The target is deoxyribonuclease-2-beta.

Target sequence: MPQLCARSRSSEIPSRHFTTLQSAQGQNFLHFAKSDFFLDDIFAAWMAQRLKTHLLTETWQRKRQELPSNCSLPYHVYNIKAIKISRQSYFSSYQDHAKWCISQKGTKNHWTCIGDLNRSPYQAFRSGGFICTQNRHIYHAFQGLVLYYENCSSGW

Starting binder sequence: SEEEKEERFRKFAKEFVSKASKKLEEFIEKARKEGLSPDEFYEAAKEAHEYALEYFEYLAEKFGIKAS

Predicted starting complex, target first:
């Protein structure tokens, strides 16, 4: 954490860092990392806008301690509320501790991201990050998990 | 059936992301507690998330082989 006596230098410290990482097989992945100086929702304020796509997010949600779906910026963020593995196997997002997102269906973008932050007021203050791939096979498998998500009252 | 194949992919994806999330949370939580500067944290985060790339590569191979 920055010190008060180093404020002039700490005000220049980047609050977020974006880069491309490569797997051992040479495939490119996008990496989003934020510090605790970036006091905003990584999904809505950054990832969705940088990727230029709406995102569906599956993160652990707790009643009264979750950020709602956000449609206030050009690219929206919607909370997944349940996933379906099979006809007999469902998870409410209140029971799921995984942290991932995908781009909205019907675009040419096939983003899947995995990371370490929930969409909650407290975790907007935490450092953390996500790594993203455009592999369509991975995307389709994760898209297949989505049972429904919270819309922004648009009735769509 | 195609439905059974898709169920296997969904199950595999869920199991895999649960393992990856747990590993990432362990690595990143340790980094959060170490009082790192932002630049030091970004390097630690890169190392942790590079670990997750092996999971993505494994998933890509698994789903690509089974997508026929």
């Amino acid at each position: 954490m920055p010190q008060l006596c180093a404020r002039s230098r700490s005000s220049e410290i980047p609050s977020r860092h974006f880069t491309t990482l490569q797997s051992a097989q040479g495939q490119n992945f996008l990496h989003f990392a934020k510090s605790d100086f970036f006091l905003d929702d990584i999904f809505a304020a950054w990832m969705a806008q940088r990727l230029k796509t709406h995102l569906l997010t599956e993160t652990w949600q707790r009643k009264r301690q979750e950020l709602p779906s956000n449609c206030s910026l050009p690219y929206h963020v919607y909370n997944i509320k349940a996933i379906k593995i099979s006809r007999q196997s469902y998870f409410s997002s209140y029971q799921d501790h995984a942290k991932w997102c995908i781009s909205q269906k019907g675009t040419k973008n096939h983003w899947t991201c995995i990371g370490d932050l929930n969409r909650s007021p407290y975790q907007a203050f935490r450092s953390g990050g996500f790594i993203c791939t455009q592999n369509r096979h991975i995307y389709h498998a994760f898209q297949g998990l989505v049972l429904y998500y919270e819309n922004c009252s648009s009735g769509w | 059936s195609e439905e059974e194949k898709e169920e296997r992919f969904r199950k595999f994806a869920k199991e895999f992301v649960s393992k990856a999330s747990k590993k990432l949370e362990e690595f990143i939580e340790k980094a959060r507690k170490e009082g790192l500067s932002p630049d030091e944290f970004y390097e630690a985060a890169k190392e942790a998330h590079e670990y997750a790339l092996e999971y993505f590569e494994y998933l890509a191979e698994k789903f690509g082989i089974k997508a026929s």

All structures here are computer models, and every effect on binding is predicted from them rather than measured.

The first variant changes the binder's second helix: A to N at position 45, K to E at 46 and F to T at 63. It is predicted to bind about as well as the starting sequence, which remains the working design. N45 adds hydrogen bonds to target H31 and D116, and E46 adds one to target T19. However, binder H49 loses its bond to H31, and T63 gives up the phenylalanine's contact with target H137, I138 and A141. Gains and losses may cancel.

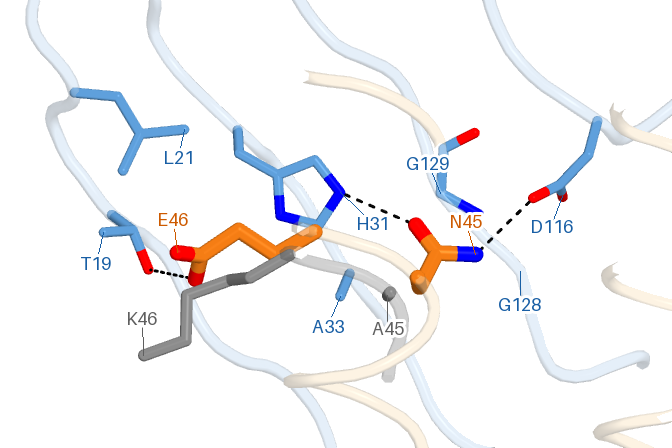
K to E at 46 and A to N at 45 near target T19, H31 and D116, with old side chains gray, new ones orange and target residues blue. Only one of the repeated predictions is pictured each time, with dashes for its possible hydrogen bonds; the discussion ignores those that don't recur across predictions.

In the first helix, E to R at position 7, K to R at 14 and L to Y at 24 give a variant predicted to bind much worse. It has no reliable placement, so only the old contacts offer clues. K14 lies against target I83 and I85 and pairs with D96, while L24 rests on target I114 and G115. Bulkier replacements may not fit these sites.

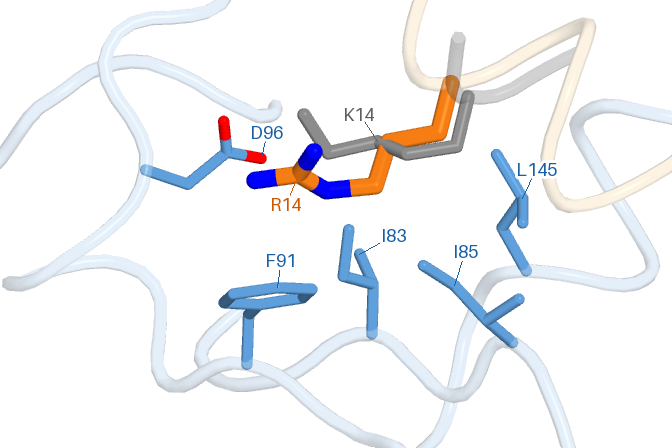
K to R at 14, with target I83, I85 and D96.

The next variant combines F to I at position 9, E to R at 29 and F to Y at 41, and is predicted to bind much worse. Y41 gains hydrogen bonds to target D116 and the G129 backbone, but neighboring binder Y42 loses its bonds to the backbone of target S15 and R16. I9 meets target A141, while R29 puts a positive charge where glutamate lay near target R126. Added hydrogen bonds need not improve an interface.

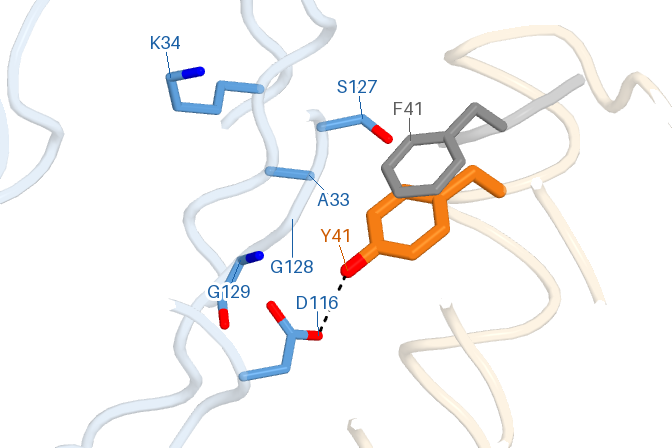
F to Y at 41, with target D116, G128 and G129.

With E to Q at position 3, A to R at 13 and G to H at 64, the binder is predicted to bind much worse. The model cannot place it with confidence. Positions 3 and 64 only graze the target, whereas A13 sits against target F142. A long, charged arginine is plausibly hard to accommodate on that nonpolar surface.

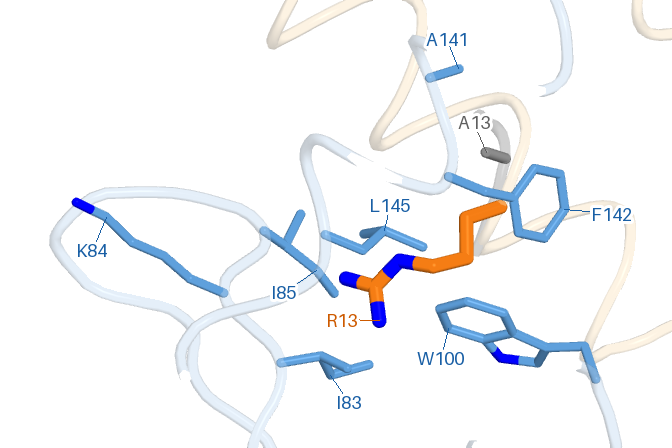
A to R at 13, overlaid on the earlier pose near target I85, W100 and F142.

Changing S to E at position 21, E to K at 57 and A to L at 60 yields a variant predicted to bind much worse. Its position on the target is uncertain. The mutations remove the side chains that hydrogen-bond to the target's K99 backbone (S21) and to target S23 (E57), and add bulk near target I138. Any of these could contribute.

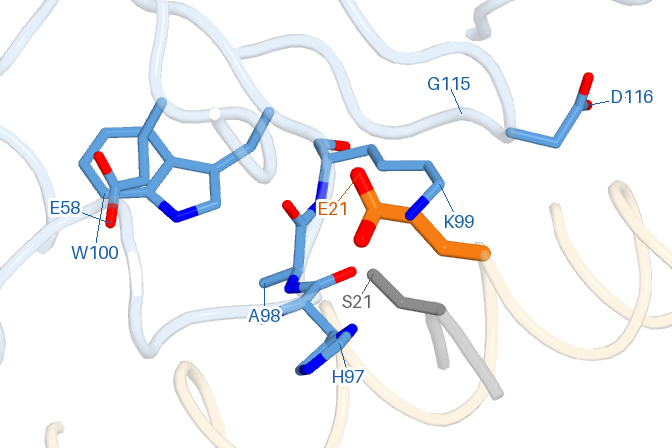
S to E at 21, overlaid on the earlier pose near target A98, K99 and W100.

A variant with E to Q at position 7, A to V at 20 and E to I at 57 is predicted to bind better. I57 trades a hydrogen bond to target S23 for nonpolar contact with target F29, and binder F56 now reaches target F142. Q7 loses contact with target S86, and V20, like alanine, only brushes target I114. Improved packing may explain the gain, though no mutation is tested alone. All three enter the working design.

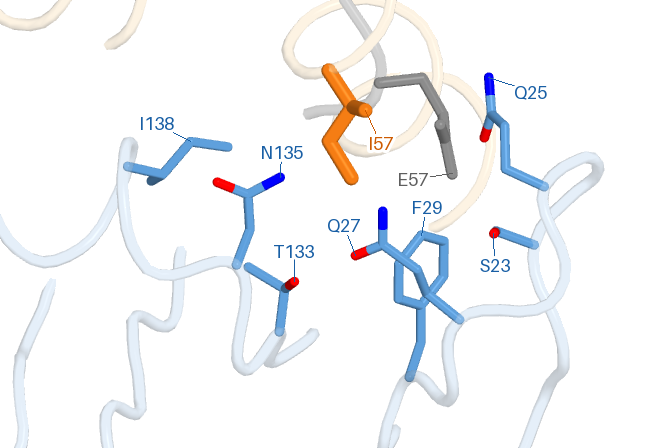
E to I at 57, with target S23, Q25 and F29.

Next come I to S at position 28, R to K at 32 and L to M at 53, which together are predicted to bind much worse. R32 forms a salt bridge with target D116 and hydrogen-bonds to target S127, whereas K32 turns to target D36. S28 bonds to the S127 backbone but leaves D116, and binder H49 also loses its bond to that aspartate. M53 keeps most of leucine's contacts, so disruption around D116 seems the likelier cause.

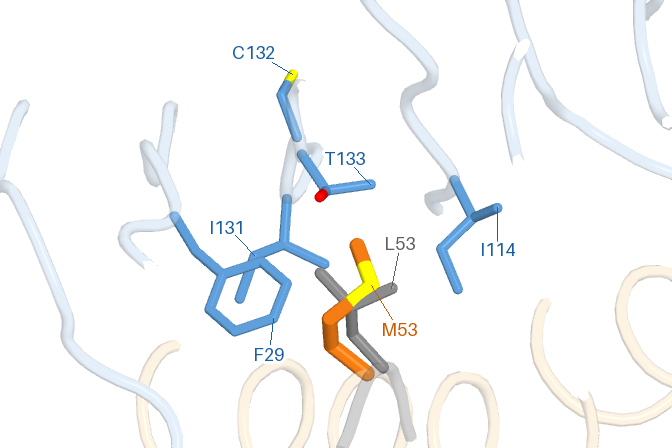
L to M at 53, with target F29, I114, I131 and T133.

The combination of F to Y at position 9, Y to A at 42 and I to R at 57 is predicted to bind much worse. No dependable pose emerges. Y42 normally lies against target H17, A33, K34 and S35 and hydrogen-bonds to the target backbone from P14 to R16, a role alanine cannot fill. The other mutations add polarity beside target A141 and F29.

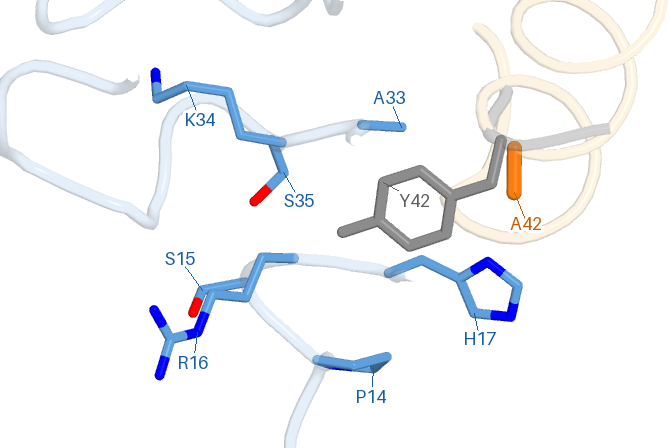
Y to A at 42, overlaid on the earlier pose near target P14, R16 and K34.

Another variant carries R to S at position 10, E to D at 25 and R to Q at 32. It is predicted to bind much worse, and its placement is unresolved. Serine probably cannot reach the target I85 backbone as R10 does, and aspartate shortens the partner of target K99. Neutral glutamine cannot keep the salt bridge to target D116.

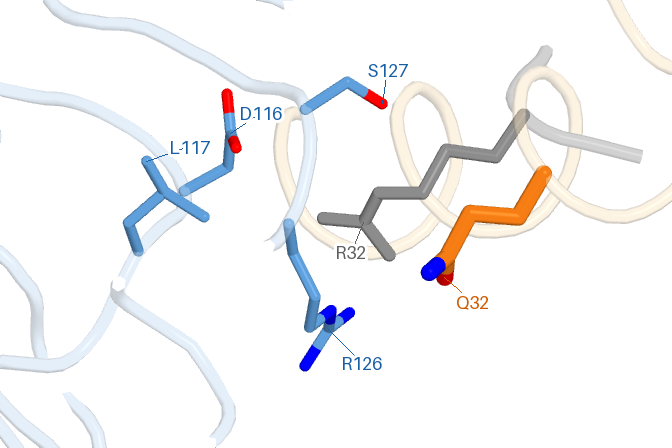
R to Q at 32, overlaid on the earlier pose near target D116, R126 and S127.

When F to A at position 9 joins P to R at 38 and K to L at 66, the binder is predicted to bind worse. A9 keeps contact with target A141 but loses H137. Meanwhile R38 hydrogen-bonds to the target I13 backbone, and L66 reaches target I138. The contacts do not readily explain the decline, although losing proline near the start of the second helix could affect its shape.

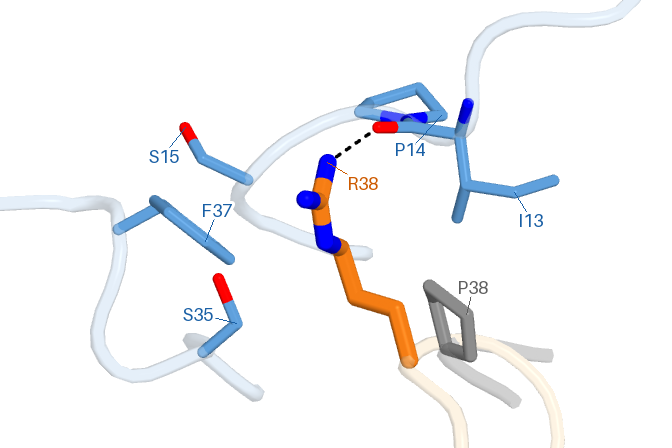
P to R at 38, with target I13, S35 and F37.

Substituting E to Q at position 29, K to S at 46 and E to M at 61 gives a binder predicted to bind much worse. The model finds no convincing arrangement. Q29 cannot keep the salt bridge to target R126, and S46 lacks the long chain that lies against target L21 and H31. Position 61 has little target contact to lose.

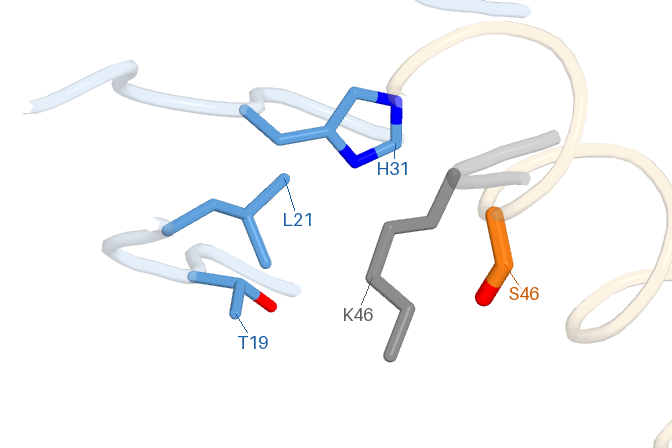
K to S at 46, overlaid on the earlier pose near target L21 and H31.

The variant with E to D at position 29, L to Q at 53 and F to M at 56 is predicted to bind much worse. The binder shifts, and D29 no longer pairs with target R126. L53 and F56 had covered a largely nonpolar patch including target F29, I114, I138 and F142, but their replacements merely skim target D116 and H31. Losing this hydrophobic anchor may let the helix slide.

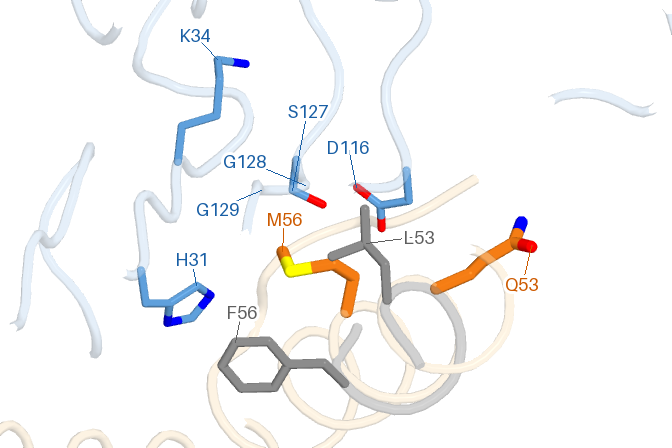
L to Q at 53 and F to M at 56 near target H31 and D116, with the old binder overlaid on the new pose.

After K to L at position 11, R to N at 32 and E to K at 61, the binder is predicted to bind much worse. L11 still meets target I85, and position 61 stays peripheral. The short N32, however, loses the salt bridge to target D116 and hardly reaches S127. This points to the arginine's importance, despite a new salt bridge between binder E25 and target R126.

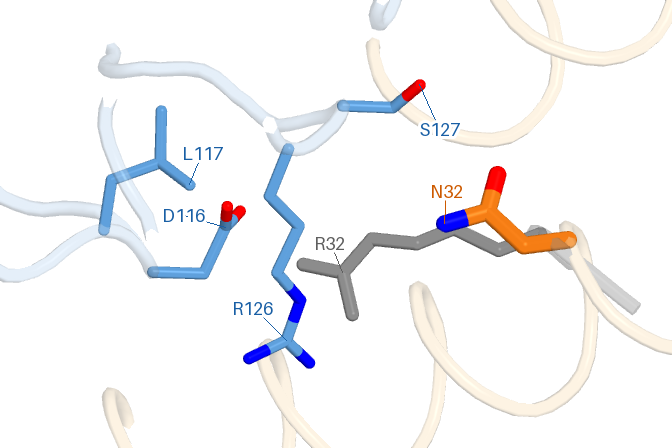
R to N at 32, with target D116, R126 and S127.

A further variant has V to A at position 17, S to K at 18 and I to D at 57, and is predicted to bind better. D57 gives up target F29 but hydrogen-bonds to target S23 and the Q25 backbone. A17 retains contact with target W100 and F142, while K18 scarcely meets the target. Binder Q7 and A13 gain contacts, perhaps because alanine lets the first helix settle closer. These mutations join the working design as a group.

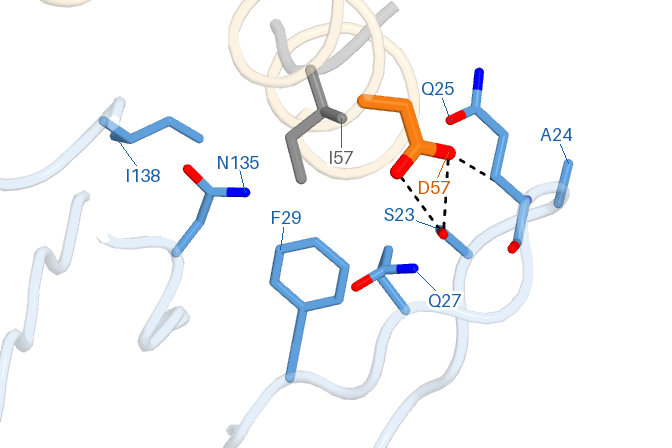
I to D at 57, with target S23, Q25 and F29.

With E to D at position 3, A to Q at 17 and D to Q at 57, the variant is predicted to bind much worse. It adopts a different pose, in which Q17 lies by target S23 and F29 and neither D3 nor Q57 holds a lasting contact. Glutamine may be too large and polar for the site at target W100 and F142.

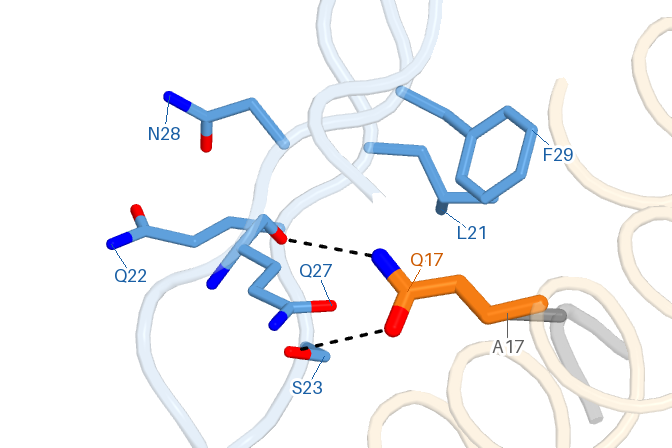
A to Q at 17 near target S23 and F29, with the old binder overlaid on the new pose.

Mutating K to A at position 14, F to Y at 16 and A to N at 60 produces a variant predicted to bind worse. A14 loses target I83 and F91, which lysine's hydrocarbon chain reaches, and Y16 leaves target I114 and F142. A new hydrogen bond from N60 to target N135 apparently does not repay the lost packing.

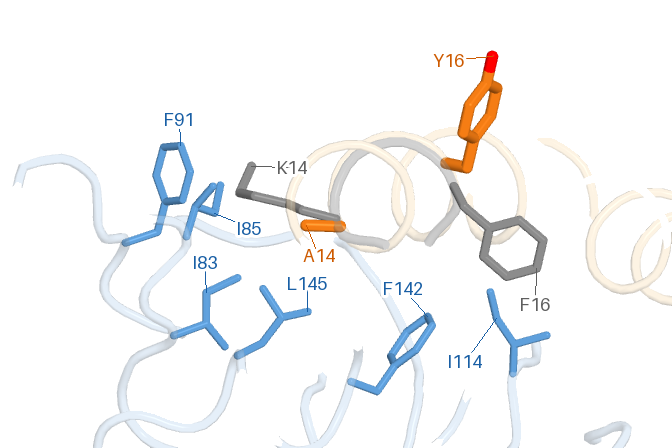
K to A at 14 and F to Y at 16, with target I83, F91, I114 and F142.

The set of F to L at position 9, K to E at 11 and I to E at 28 is predicted to bind much worse. Contacts at 9 and 11 change little. E28 forms a salt bridge with target R126 and a hydrogen bond to S127, but binder E29 loses R126 and binder R32 loses target D116. The new acid appears to disrupt the existing charge network.

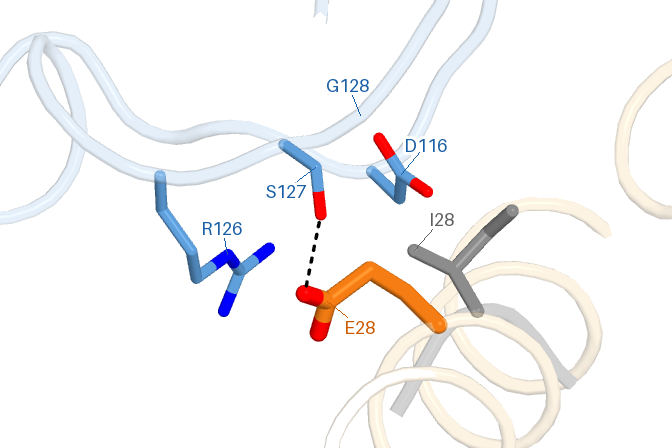
I to E at 28, with target D116, R126 and S127.

A binder bearing A to L at position 17, L to I at 24 and P to H at 38 is predicted to bind much worse. L17 still meets target W100 and F142, but I24 withdraws from target I114 and G115, and H38 loses target P14. Binder Q7 and R10 also lose interactions with target I85. Extra bulk at 17 or branching at 24 may lift the first helix.

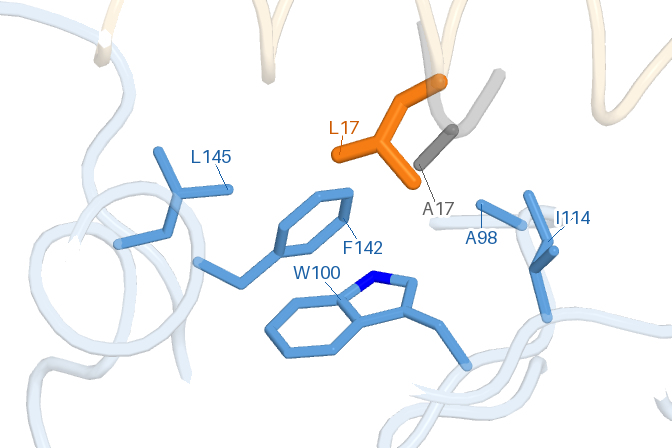
A to L at 17, with target W100, I114 and F142.

Combining L to M at position 24, P to R at 38 and H to A at 49 gives a variant predicted to bind much worse. A49 still touches target H31 but cannot make histidine's hydrogen bonds to H31, D116 and the G129 backbone. M24 loses target I114. These central losses probably outweigh the salt bridge that R38 gains with target D36.

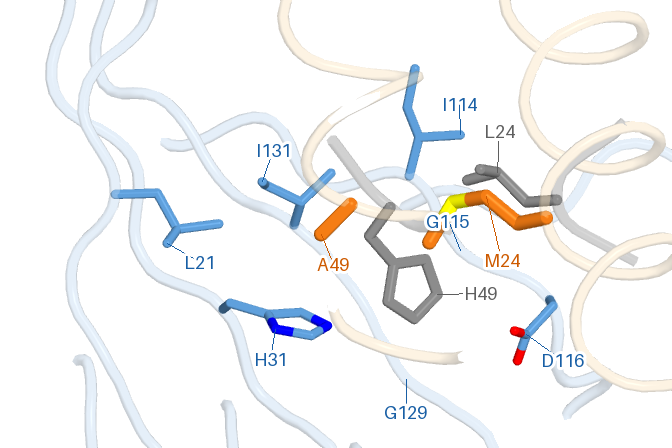
H to A at 49 and L to M at 24, with target H31, I114, D116 and G129.

The best design overall, predicted to bind better than the starting one, carries E to Q at position 7, V to A at 17, S to K at 18, A to V at 20 and E to D at 57.

Final sequence: SEEEKEQRFRKFAKEFAKKVSKKLEEFIEKARKEGLSPDEFYEAAKEAHEYALEYFDYLAEKFGIKAS

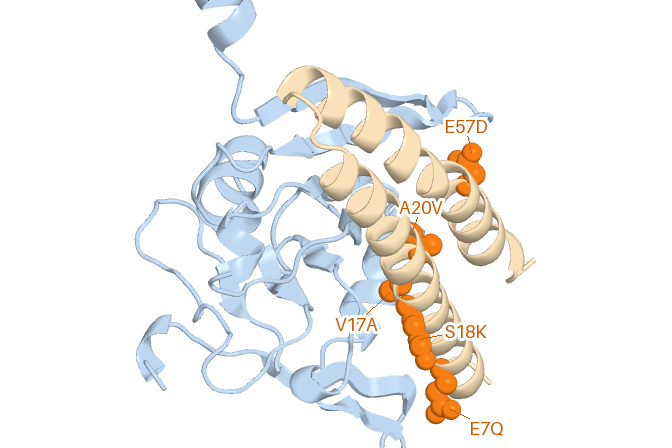
The final complex, with the target pale blue, the binder pale orange and side chains that differ from the start as orange spheres.

Because the mutations come in groups, preferences at single positions are inferences. The predictions favor nonpolar coverage of target F29, W100, I114, I138 and F142, with small side chains at binder positions 13 and 17 and larger ones at F16, L24, L53 and F56. Long side chains at binder R10 and K14 suit the region around target I85 and L145.

They also favor a precise polar network: binder R32 and H49 engage target D116, binder E25 and E29 pair with target K99 and R126, and binder Y42 bonds to the target backbone from P14 to R16. Binder position 57 accommodates either isoleucine against target F29 or, as in the best design, aspartate bonded to target S23 and Q25.

The changes to avoid, according to the predictions, are enlarging binder positions 13 or 17, replacing R32 even with lysine, trimming Y42 or H49 to alanine, and adding polar contacts that displace existing ones.